Engineer: The target is a dynein light chain from Eucestoda, the tapeworms, and the binder is a nanobody.

Target sequence: MSSHQHNRCHGKKGSNDPCDVRAKFVSKDLHEKNETLFLEVVQTACQLYDDLVDLSTAIKQTMDEKYGPTWHVVVGPNFASHIMHEKNAFAHIKCNNLSFLIYKYG

Starting nanobody: EVQLVESGGGLVQPGGSLRLSCAASGFGMPFYTISWVRQAPGKGLEWIGRIRMMGNTYYNPSLKSLVTISRDNSKNTLYLQMNSLRAEDTATYYCARYDFYTNKFDYWGQGTTVTVSS

Structure prediction before any mutation:
Amino acid sequence: MSSHQHNRCHGKKGSNDPCDVRAKFVSKDLHEKNETLFLEVVQTACQLYDDLVDLSTAIKQTMDEKYGPTWHVVVGPNFASHIMHEKNAFAHIKCNNLSFLIYKYG
Amino acid sequence: EVQLVESGGGLVQPGGSLRLSCAASGFGMPFYTISWVRQAPGKGLEWIGRIRMMGNTYYNPSLKSLVTISRDNSKNTLYLQMNSLRAEDTATYYCARYDFYTNKFDYWGQGTTVTVSS
């Protein structure tokens, strides 16, 4: 249970610290060199968007461009999943009380 | 289509300041590492600095005190602030997108020219 971070750092003003959005892996099948990038993509999306459709769309489009299609993204506060994914192409990440399932198949 | 377009160059007197812009289209700039690079007439490319996805900036140590890189995510635009300009800062200034997968710059702008002269 680790839910420390809050989104919404578009405030103007003196302090910069509250803009640290933190994402953490719940589970993964990734090359080690790619782990930071996945966390940073999720964190960046969370800094830019609140809406679940925007979050999933931005992440999916970014992953398709960076690594080639076909990536799938599921976002929500709570879900169970059982999916098939390509080797080294799966991440389950928590950020801002949301879970992000990001994987390549197809 | 991915594009980077620099602007804001021109003639400036020694000691002056100038802010360059790099407008991106066709991709979400906050999701990428973007660098500023310059080329003085008759010289090779000189790396100025970069901004990473999470907003961290890194600078060429020889230029660190003279430049600041910033980004406006809502405008999909990167900036280079330059201060205390000298004749040696005369150059064409480019922004370039880093491709993490290939470890190369995959897209460059056409450049904007800065001339520092009396």
């Amino acid at each position: 249970m680790s839910s420390h971070q809050h989104n919404r750092c578009h405030g103007k003003k003196g302090s910069n610290d509250p803009c640290d959005v933190r994402a953490k892996f719940v589970s993964k099948d990734l090359h080690e060199k790619n782990e930071t990038l996945f966390l940073e993509v999720v964190q960046t999306a969370c800094q830019l968007y609140d809406d679940l459709v925007d979050l999933s769309t931005a992440i999916k489009q970014t992953m398709d461009e960076k690594y080639g299609p076909t990536w799938h993204v599921v976002v929500g506060p709570n879900f169970a999943s059982h999916i098939m994914h390509e080797k080294n192409a799966f991440a389950h990440i928590k950020c801002n009380n949301l879970s992000f399932l990001i994987y390549k198949y197809g | 289509e991915v594009q980077l377009v620099e602007s804001g160059g021109g003639l400036v007197q020694p000691g002056g300041s100038l802010r360059l812009s790099c407008a991106a289209s066709g991709f979400g700039m906050p999701f990428y590492t973007i660098s500023w690079v310059r080329q003085a007439p008759g010289k090779g490319l000189e790396w100025i600095g970069r901004i990473r996805m999470m907003g961290n900036t890194y600078y060429n140590p020889s230029l660190k005190s003279l430049v600041t890189i910033s980004r406006d995510n809502s405008k999909n635009t990167l900036y280079l602030q330059m201060n205390s300009l000298r004749a040696e800062d005369t150059a064409t200034y480019y922004c370039a997108r880093y491709d993490f997968y290939t470890n190369k710059f995959d897209y460059w702008g056409q450049g904007t020219t800065v001339t520092v002269s009396s």

Where do they meet?

Analyst: Mostly on a helical face of the target, from L37 to L48 and from T57 to Y67. All structures and outcomes here are computed predictions, with no binding measurements behind them. Numbering is sequential along each chain and follows no antibody scheme.

In the nanobody's CDR1, F31 lies among target V41, T44, A45, L48, A58 and T62, flanked by binder P30 and Y32. CDR2 covers the area around target E40, while CDR3 reaches target L37, E65 and Y67. This design is the current lead.

Engineer: What happens with R52G and N56I, both in CDR2?

Analyst: The pair is predicted to destabilize the complex severely. Binder R52 forms a salt bridge with target E40, while N56 has no consistent partner. The mutant cannot be placed reliably on the target. Glycine cannot supply that charge pairing, a plausible cause, although the two replacements are not tested separately.

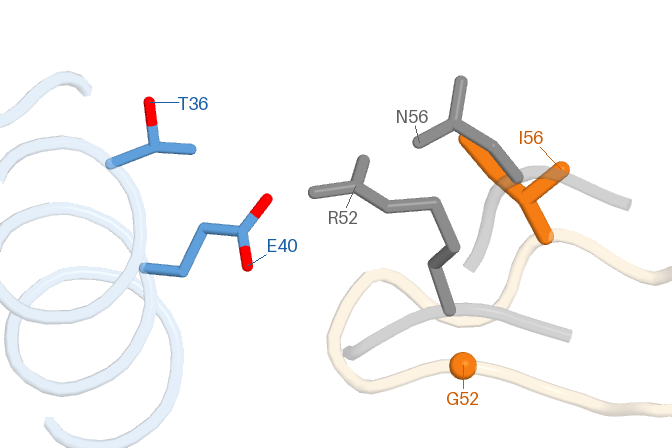
R52G and N56I with target T36 and E40, showing old side chains in gray, new ones in orange and target residues in blue. Throughout, dashed lines are the polar contacts of just the one model drawn; the text counts only contacts that most of the models share.

Engineer: How about Y32Q in CDR1?

Analyst: Predicted affinity falls sharply. The tyrosine hydrogen-bonds to target E65 and rests against K66, whereas glutamine leaves the binding arrangement uncertain. Glutamine can also form hydrogen bonds, so the missing ingredient may be the broad aromatic ring.

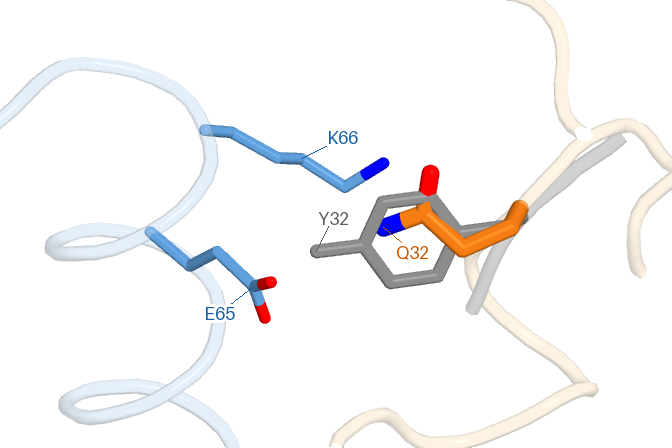
Y32Q laid onto the earlier design's pose, with target E65 and K66.

Engineer: And P30S in CDR1 with M53Q in CDR2?

Analyst: This mutant is expected to be a much weaker binder. Binder P30 leans on target L48, and M53 lies across target E40, V41 and T44. No dependable pose emerges after the change. Both replacements are more polar and may cover those nonpolar surfaces poorly.

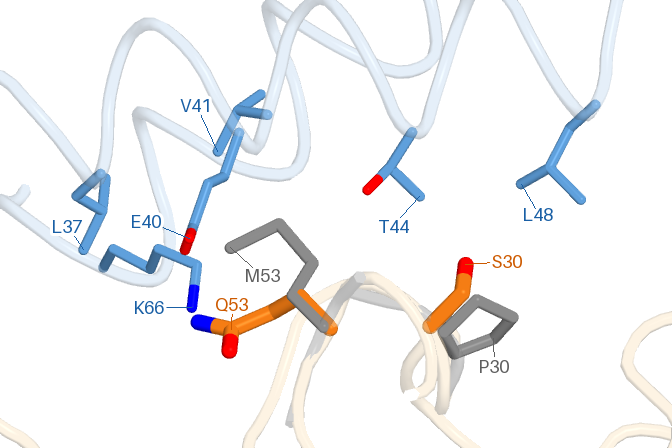
M53Q and P30S laid onto the earlier design's pose, with target L37, E40, V41, T44, L48 and K66.

Engineer: What does Y32W do in CDR1?

Analyst: It is predicted to stabilize the complex, and the mutant becomes the current lead. Tryptophan gives up the hydrogen bond to target E65 and lies against both E65 and K66. Elsewhere, binder framework residue N76 gains a hydrogen bond to target Q5. Taken with the glutamine result, this suggests that the position benefits from a large ring covering the carbon stems of those charged side chains.

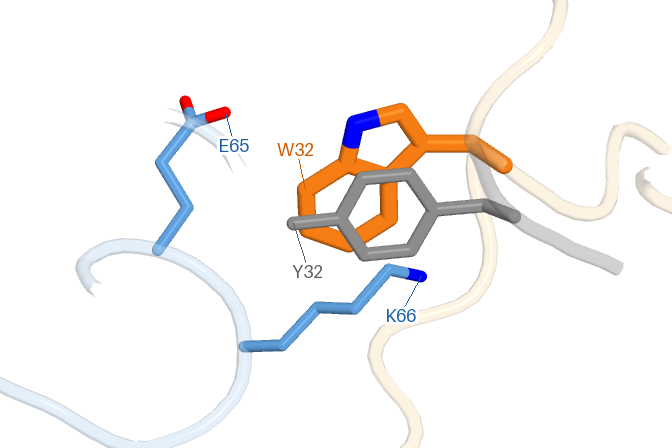
Y32W with target E65 and K66.

Engineer: Suppose G28R in CDR1 comes with F100H in CDR3?

Analyst: Predicted affinity rises greatly, and both are carried forward. The glycine only grazes target M1 and Q5, but arginine reaches target A58 and hydrogen-bonds to Y49 and Q61. The phenylalanine by now only brushes target L37, whereas histidine sits against L37, K66 and Y67 and hydrogen-bonds to Y67. The salt bridge from binder R97 to target E65 is lost. Both new side chains combine packing with polar bonding, so neither can take the credit alone.

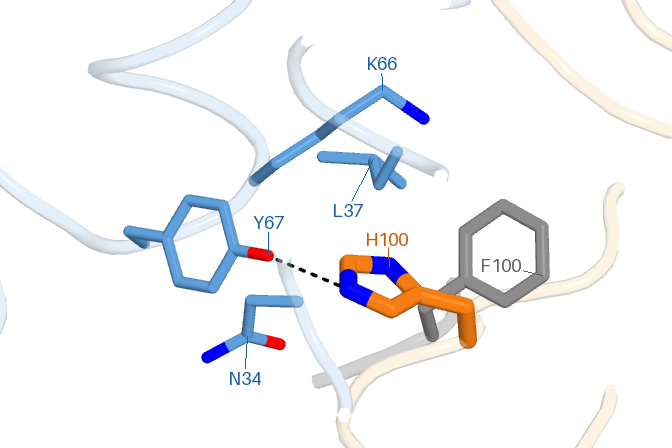
F100H with target N34, L37, K66 and Y67.

Engineer: What about P30G in CDR1 and M53W in CDR2?

Analyst: The modelled interface deteriorates badly. Where proline meets target L48 and methionine meets E40, V41 and T44, the mutant has no trustworthy placement. Glycine may loosen the loop, or tryptophan may be too bulky for a spot that suits flexible methionine.

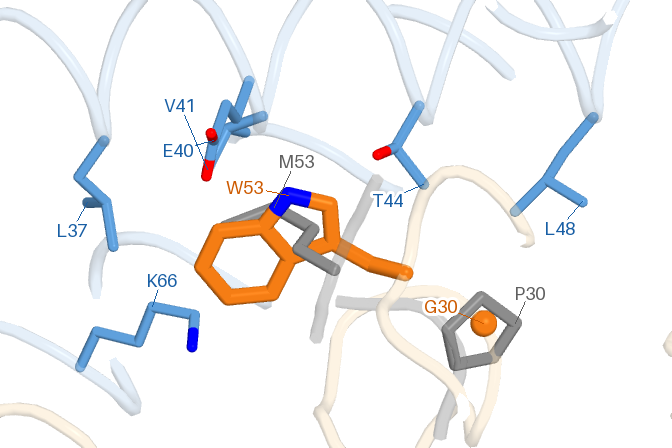
M53W and P30G with target L37, E40, V41, T44, L48 and K66.

Engineer: And P30A by itself?

Analyst: Predicted affinity is essentially unchanged, and the current lead keeps proline. Alanine makes only glancing contact with target T44 and L48, so proline's firmer contact with L48 appears dispensable when a small nonpolar residue takes over.

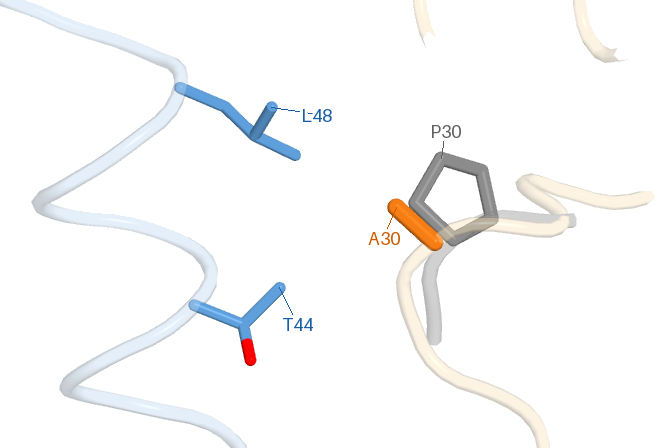
P30A with target T44 and L48.

Engineer: How does P30Y compare with the current lead?

Analyst: It is expected to be a weaker binder. Tyrosine still rests on target L48, but over in CDR3, binder H100 loses its packing against target K66 and Y67 and its hydrogen bond to Y67. The larger ring may shift how the whole nanobody sits.

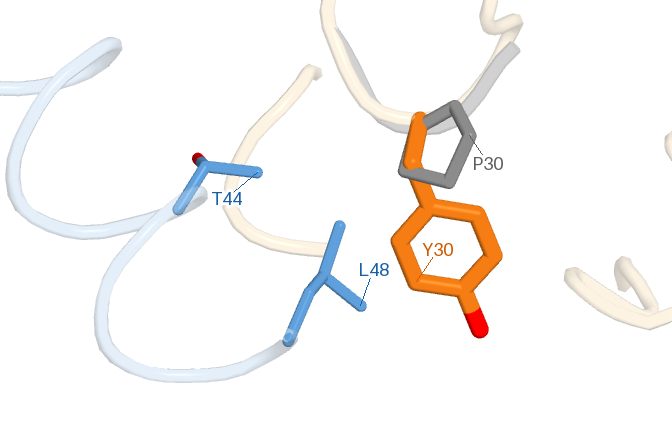
P30Y with target T44 and L48.

Engineer: What follows from R28V in CDR1 plus N56T in CDR2?

Analyst: Predicted affinity falls. Valine merely skims target L48 and Y49, and its side chain cannot reproduce arginine's hydrogen bonds to Y49 and Q61. Binder H100 also loses its contact with target K66 and its bond to Y67, although binder R97 regains its salt bridge with target E65. Position 56 has no stable contact either way, which points toward R28V as the cause without isolating it.

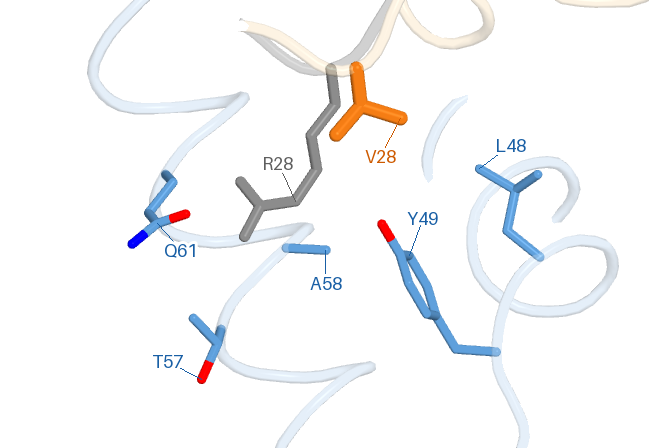
R28V with target L48, Y49, T57, A58 and Q61.

Engineer: Take the neighboring CDR1 replacements P30D and F31P.

Analyst: Together they are predicted to destabilize the complex greatly, leaving no credible pose. Binder F31 fills a largely nonpolar patch between the helices, and there is a backbone hydrogen bond between it and target K66. Proline removes the aromatic ring and constrains the backbone, while aspartate puts a charge beside target L48. Either could be responsible.

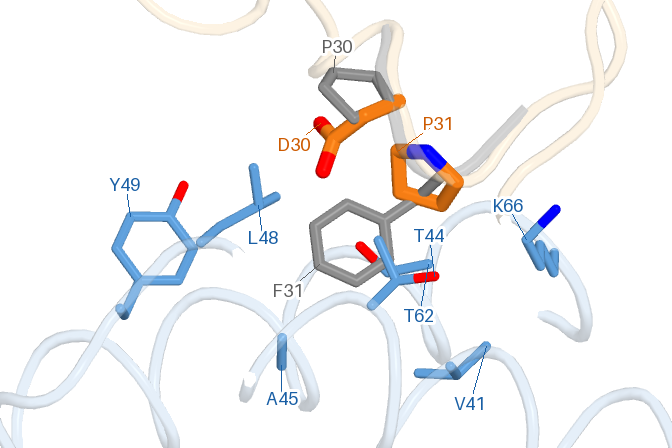
F31P and P30D laid onto the earlier design's pose, with target V41, T44, A45, L48, Y49, T62 and K66.

Engineer: What about M54L and N56S in CDR2?

Analyst: The modelled interface improves, making this mutant the current lead. Leucine keeps methionine's contacts with target E40 and Q43 and adds T44, while serine, like asparagine, finds no lasting partner. Binder S74 now meets target N7, though binder H100 loses its hydrogen bond to target Y67. Branched leucine may fit the helix more snugly, but a contribution from serine cannot be excluded.

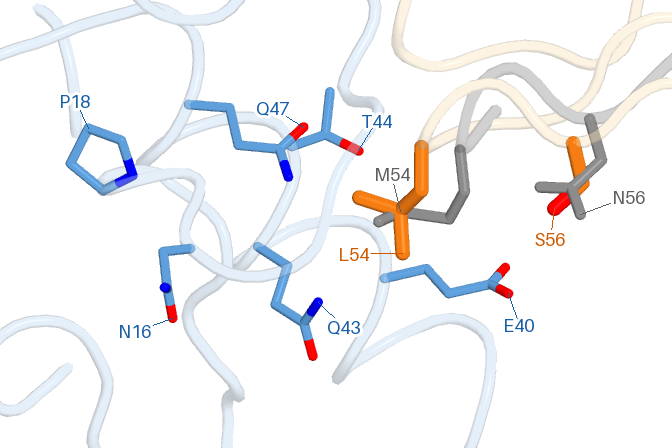
M54L and N56S with target N16, P18, E40, Q43, T44 and Q47.

Engineer: How does R28F in CDR1 fare?

Analyst: Predicted affinity drops steeply. Arginine touches target Q5 and A58 and hydrogen-bonds to Y49 and Q61, whereas phenylalanine settles on L48 alone. Binder N73, S74 and N76 lose their links to target Q5 and N7, although binder M53 picks up target L37. Bulk apparently cannot substitute for arginine's reach and hydrogen-bond donors.

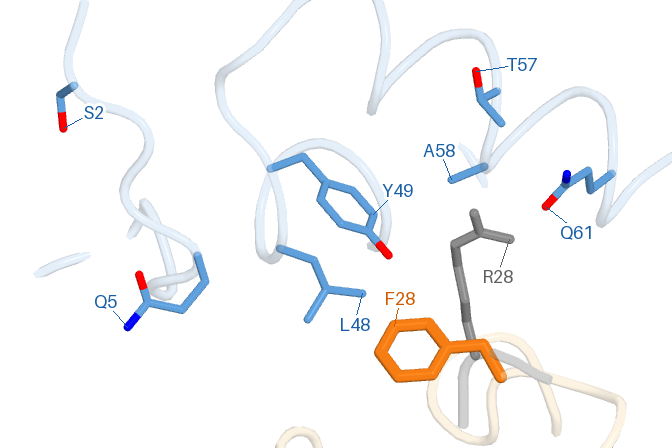
R28F with target S2, Q5, L48, Y49, T57, A58 and Q61.

Engineer: And next door, M29Y?

Analyst: That mutant is expected to bind far more weakly. Methionine hardly reaches target Q5, and tyrosine has no persistent contact. Binder R28 gains contacts with target Q61 and E65, but binder L54, N73 and S74 lose interactions with target E40, Q5 and N7, respectively. The residue's own contacts do not explain the result; it may help shape CDR1.

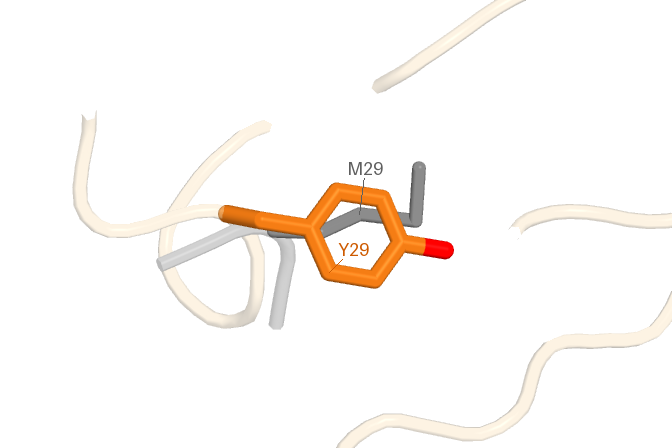
M29Y, with no target residue close enough to be drawn.

Engineer: What if P30Y in CDR1 is combined with Y101W in CDR3?

Analyst: The modelled interface deteriorates markedly. Tyrosine at 30 trades proline's contacts with target Q5 and L48 for T44, L48 and a hydrogen bond to Y49. Binder position 101 moves from target K66 and Y67 to K33. Binder M53 gains target L37, but binder F31, N73 and S74 lose interactions with target L48, Q5 and N7, respectively. The larger rings seem to make new contacts at the expense of the surrounding fit.

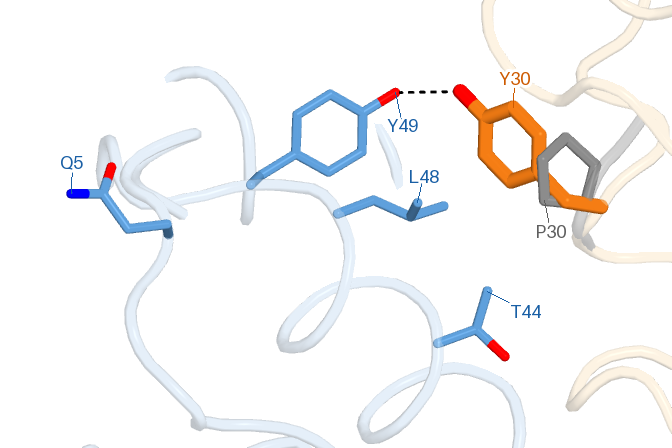
P30Y with target Q5, T44, L48 and Y49.

Engineer: And F31L in CDR1 with Y101I in CDR3?

Analyst: Predicted affinity holds about level, so the current lead stays. Leucine retains target V41, T44, L48 and T62 and the backbone bond with K66, but gives up A45, Y49 and A58. Isoleucine keeps target Y67 and releases K66. Binder R28 adds packing against target Y49, and binder D72 and N73 hydrogen-bond to target N7 as S74 leaves it. Smaller hydrophobic residues seem tolerable here, perhaps helped by those gains.

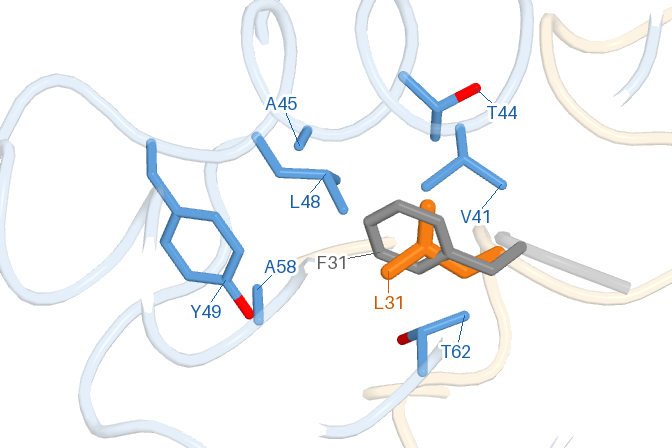
F31L with target V41, T44, A45, L48, Y49, A58 and T62.

Engineer: What do R28K in CDR1 and L54Y in CDR2 do?

Analyst: They are predicted to destabilize the complex substantially. Lysine keeps the charge but only grazes target Y49 and Q61, without arginine's hydrogen bonds. Tyrosine leaves target E40 and T44, lies against Q43 and Q47, and hydrogen-bonds to the backbone of V21. Binder R97 recovers its salt bridge with target E65, while binder S74 loses target N7. Charge alone may be insufficient at 28, though the tyrosine could also be at fault.

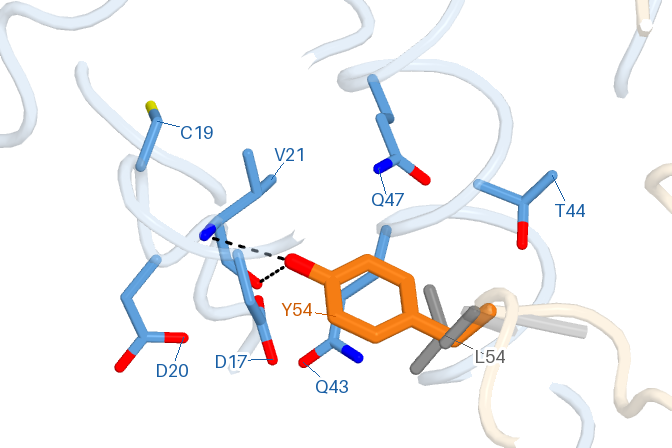
L54Y with target D17, C19, D20, V21, Q43, T44 and Q47.

Engineer: How about F27T and F31M in CDR1?

Analyst: A much weaker binder is expected. Binder F27 scarcely meets target E65, while threonine makes a backbone hydrogen bond with target Y49. Methionine at 31 preserves much of phenylalanine's footprint but loses target L48, Y49 and A58. Again binder R97 pairs with target E65, and binder S74 leaves target N7. Thinner packing at 31 may matter, or F27 may support the loop from within.

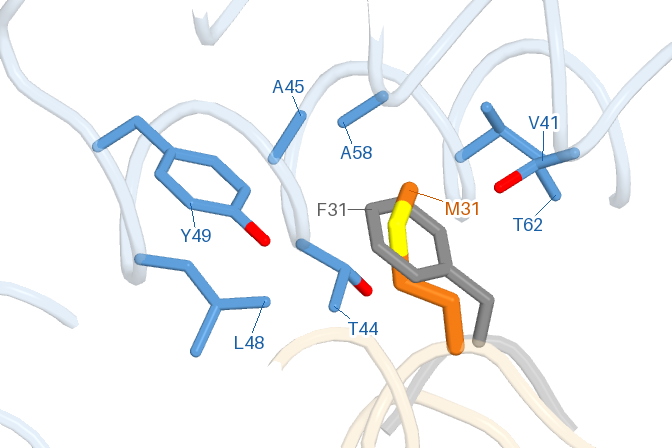
F31M with target V41, T44, A45, L48, Y49, A58 and T62.

Engineer: Which design comes out best overall?

Analyst: The one carrying G28R, Y32W, M54L, N56S and F100H. Its predicted affinity is far above that of the starting nanobody, and its interface is modelled with confidence.

Final sequence: EVQLVESGGGLVQPGGSLRLSCAASGFRMPFWTISWVRQAPGKGLEWIGRIRMLGSTYYNPSLKSLVTISRDNSKNTLYLQMNSLRAEDTATYYCARYDHYTNKFDYWGQGTTVTVSS

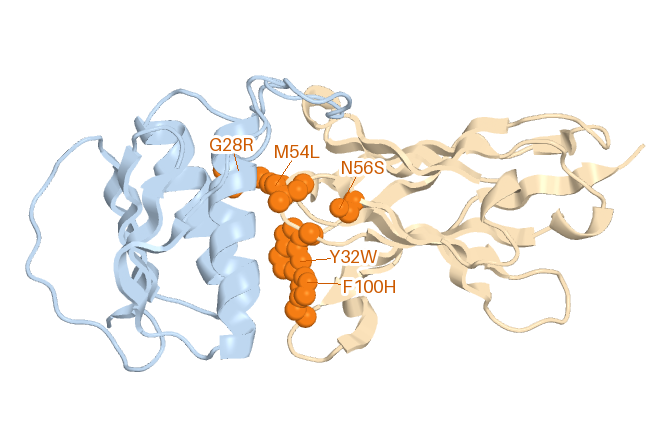
The whole final complex, with the target in pale blue, the binder in pale orange and side chains that differ from the start as orange spheres.

Engineer: So what does this target want from a binder?

Analyst: The predictions favor an interface centered on CDR1. That means arginine at 28 to hydrogen-bond with target Y49 and Q61, compact proline or alanine at 30, and tryptophan at 32 across target E65 and K66. Position 31 suits a hydrophobic side chain between the helices: phenylalanine, or leucine at least when paired with Y101I.

In CDR2, they favor keeping R52 opposite target E40, with the medium-sized nonpolar M53 and L54 along the same helix. In CDR3, H100 and Y101 cover target L37, K66 and Y67. The evidence for both loops comes only from paired replacements. Framework residues N73, S74 and N76 add contacts with the target's N-terminal stretch.

The predictions disfavor aromatic replacements at binder positions 28 to 30, glutamine at 32, and combinations that remove the charge at 52 or put polar residues at 30 and 53. A new contact is worth judging by what the rest of the interface gives up for it.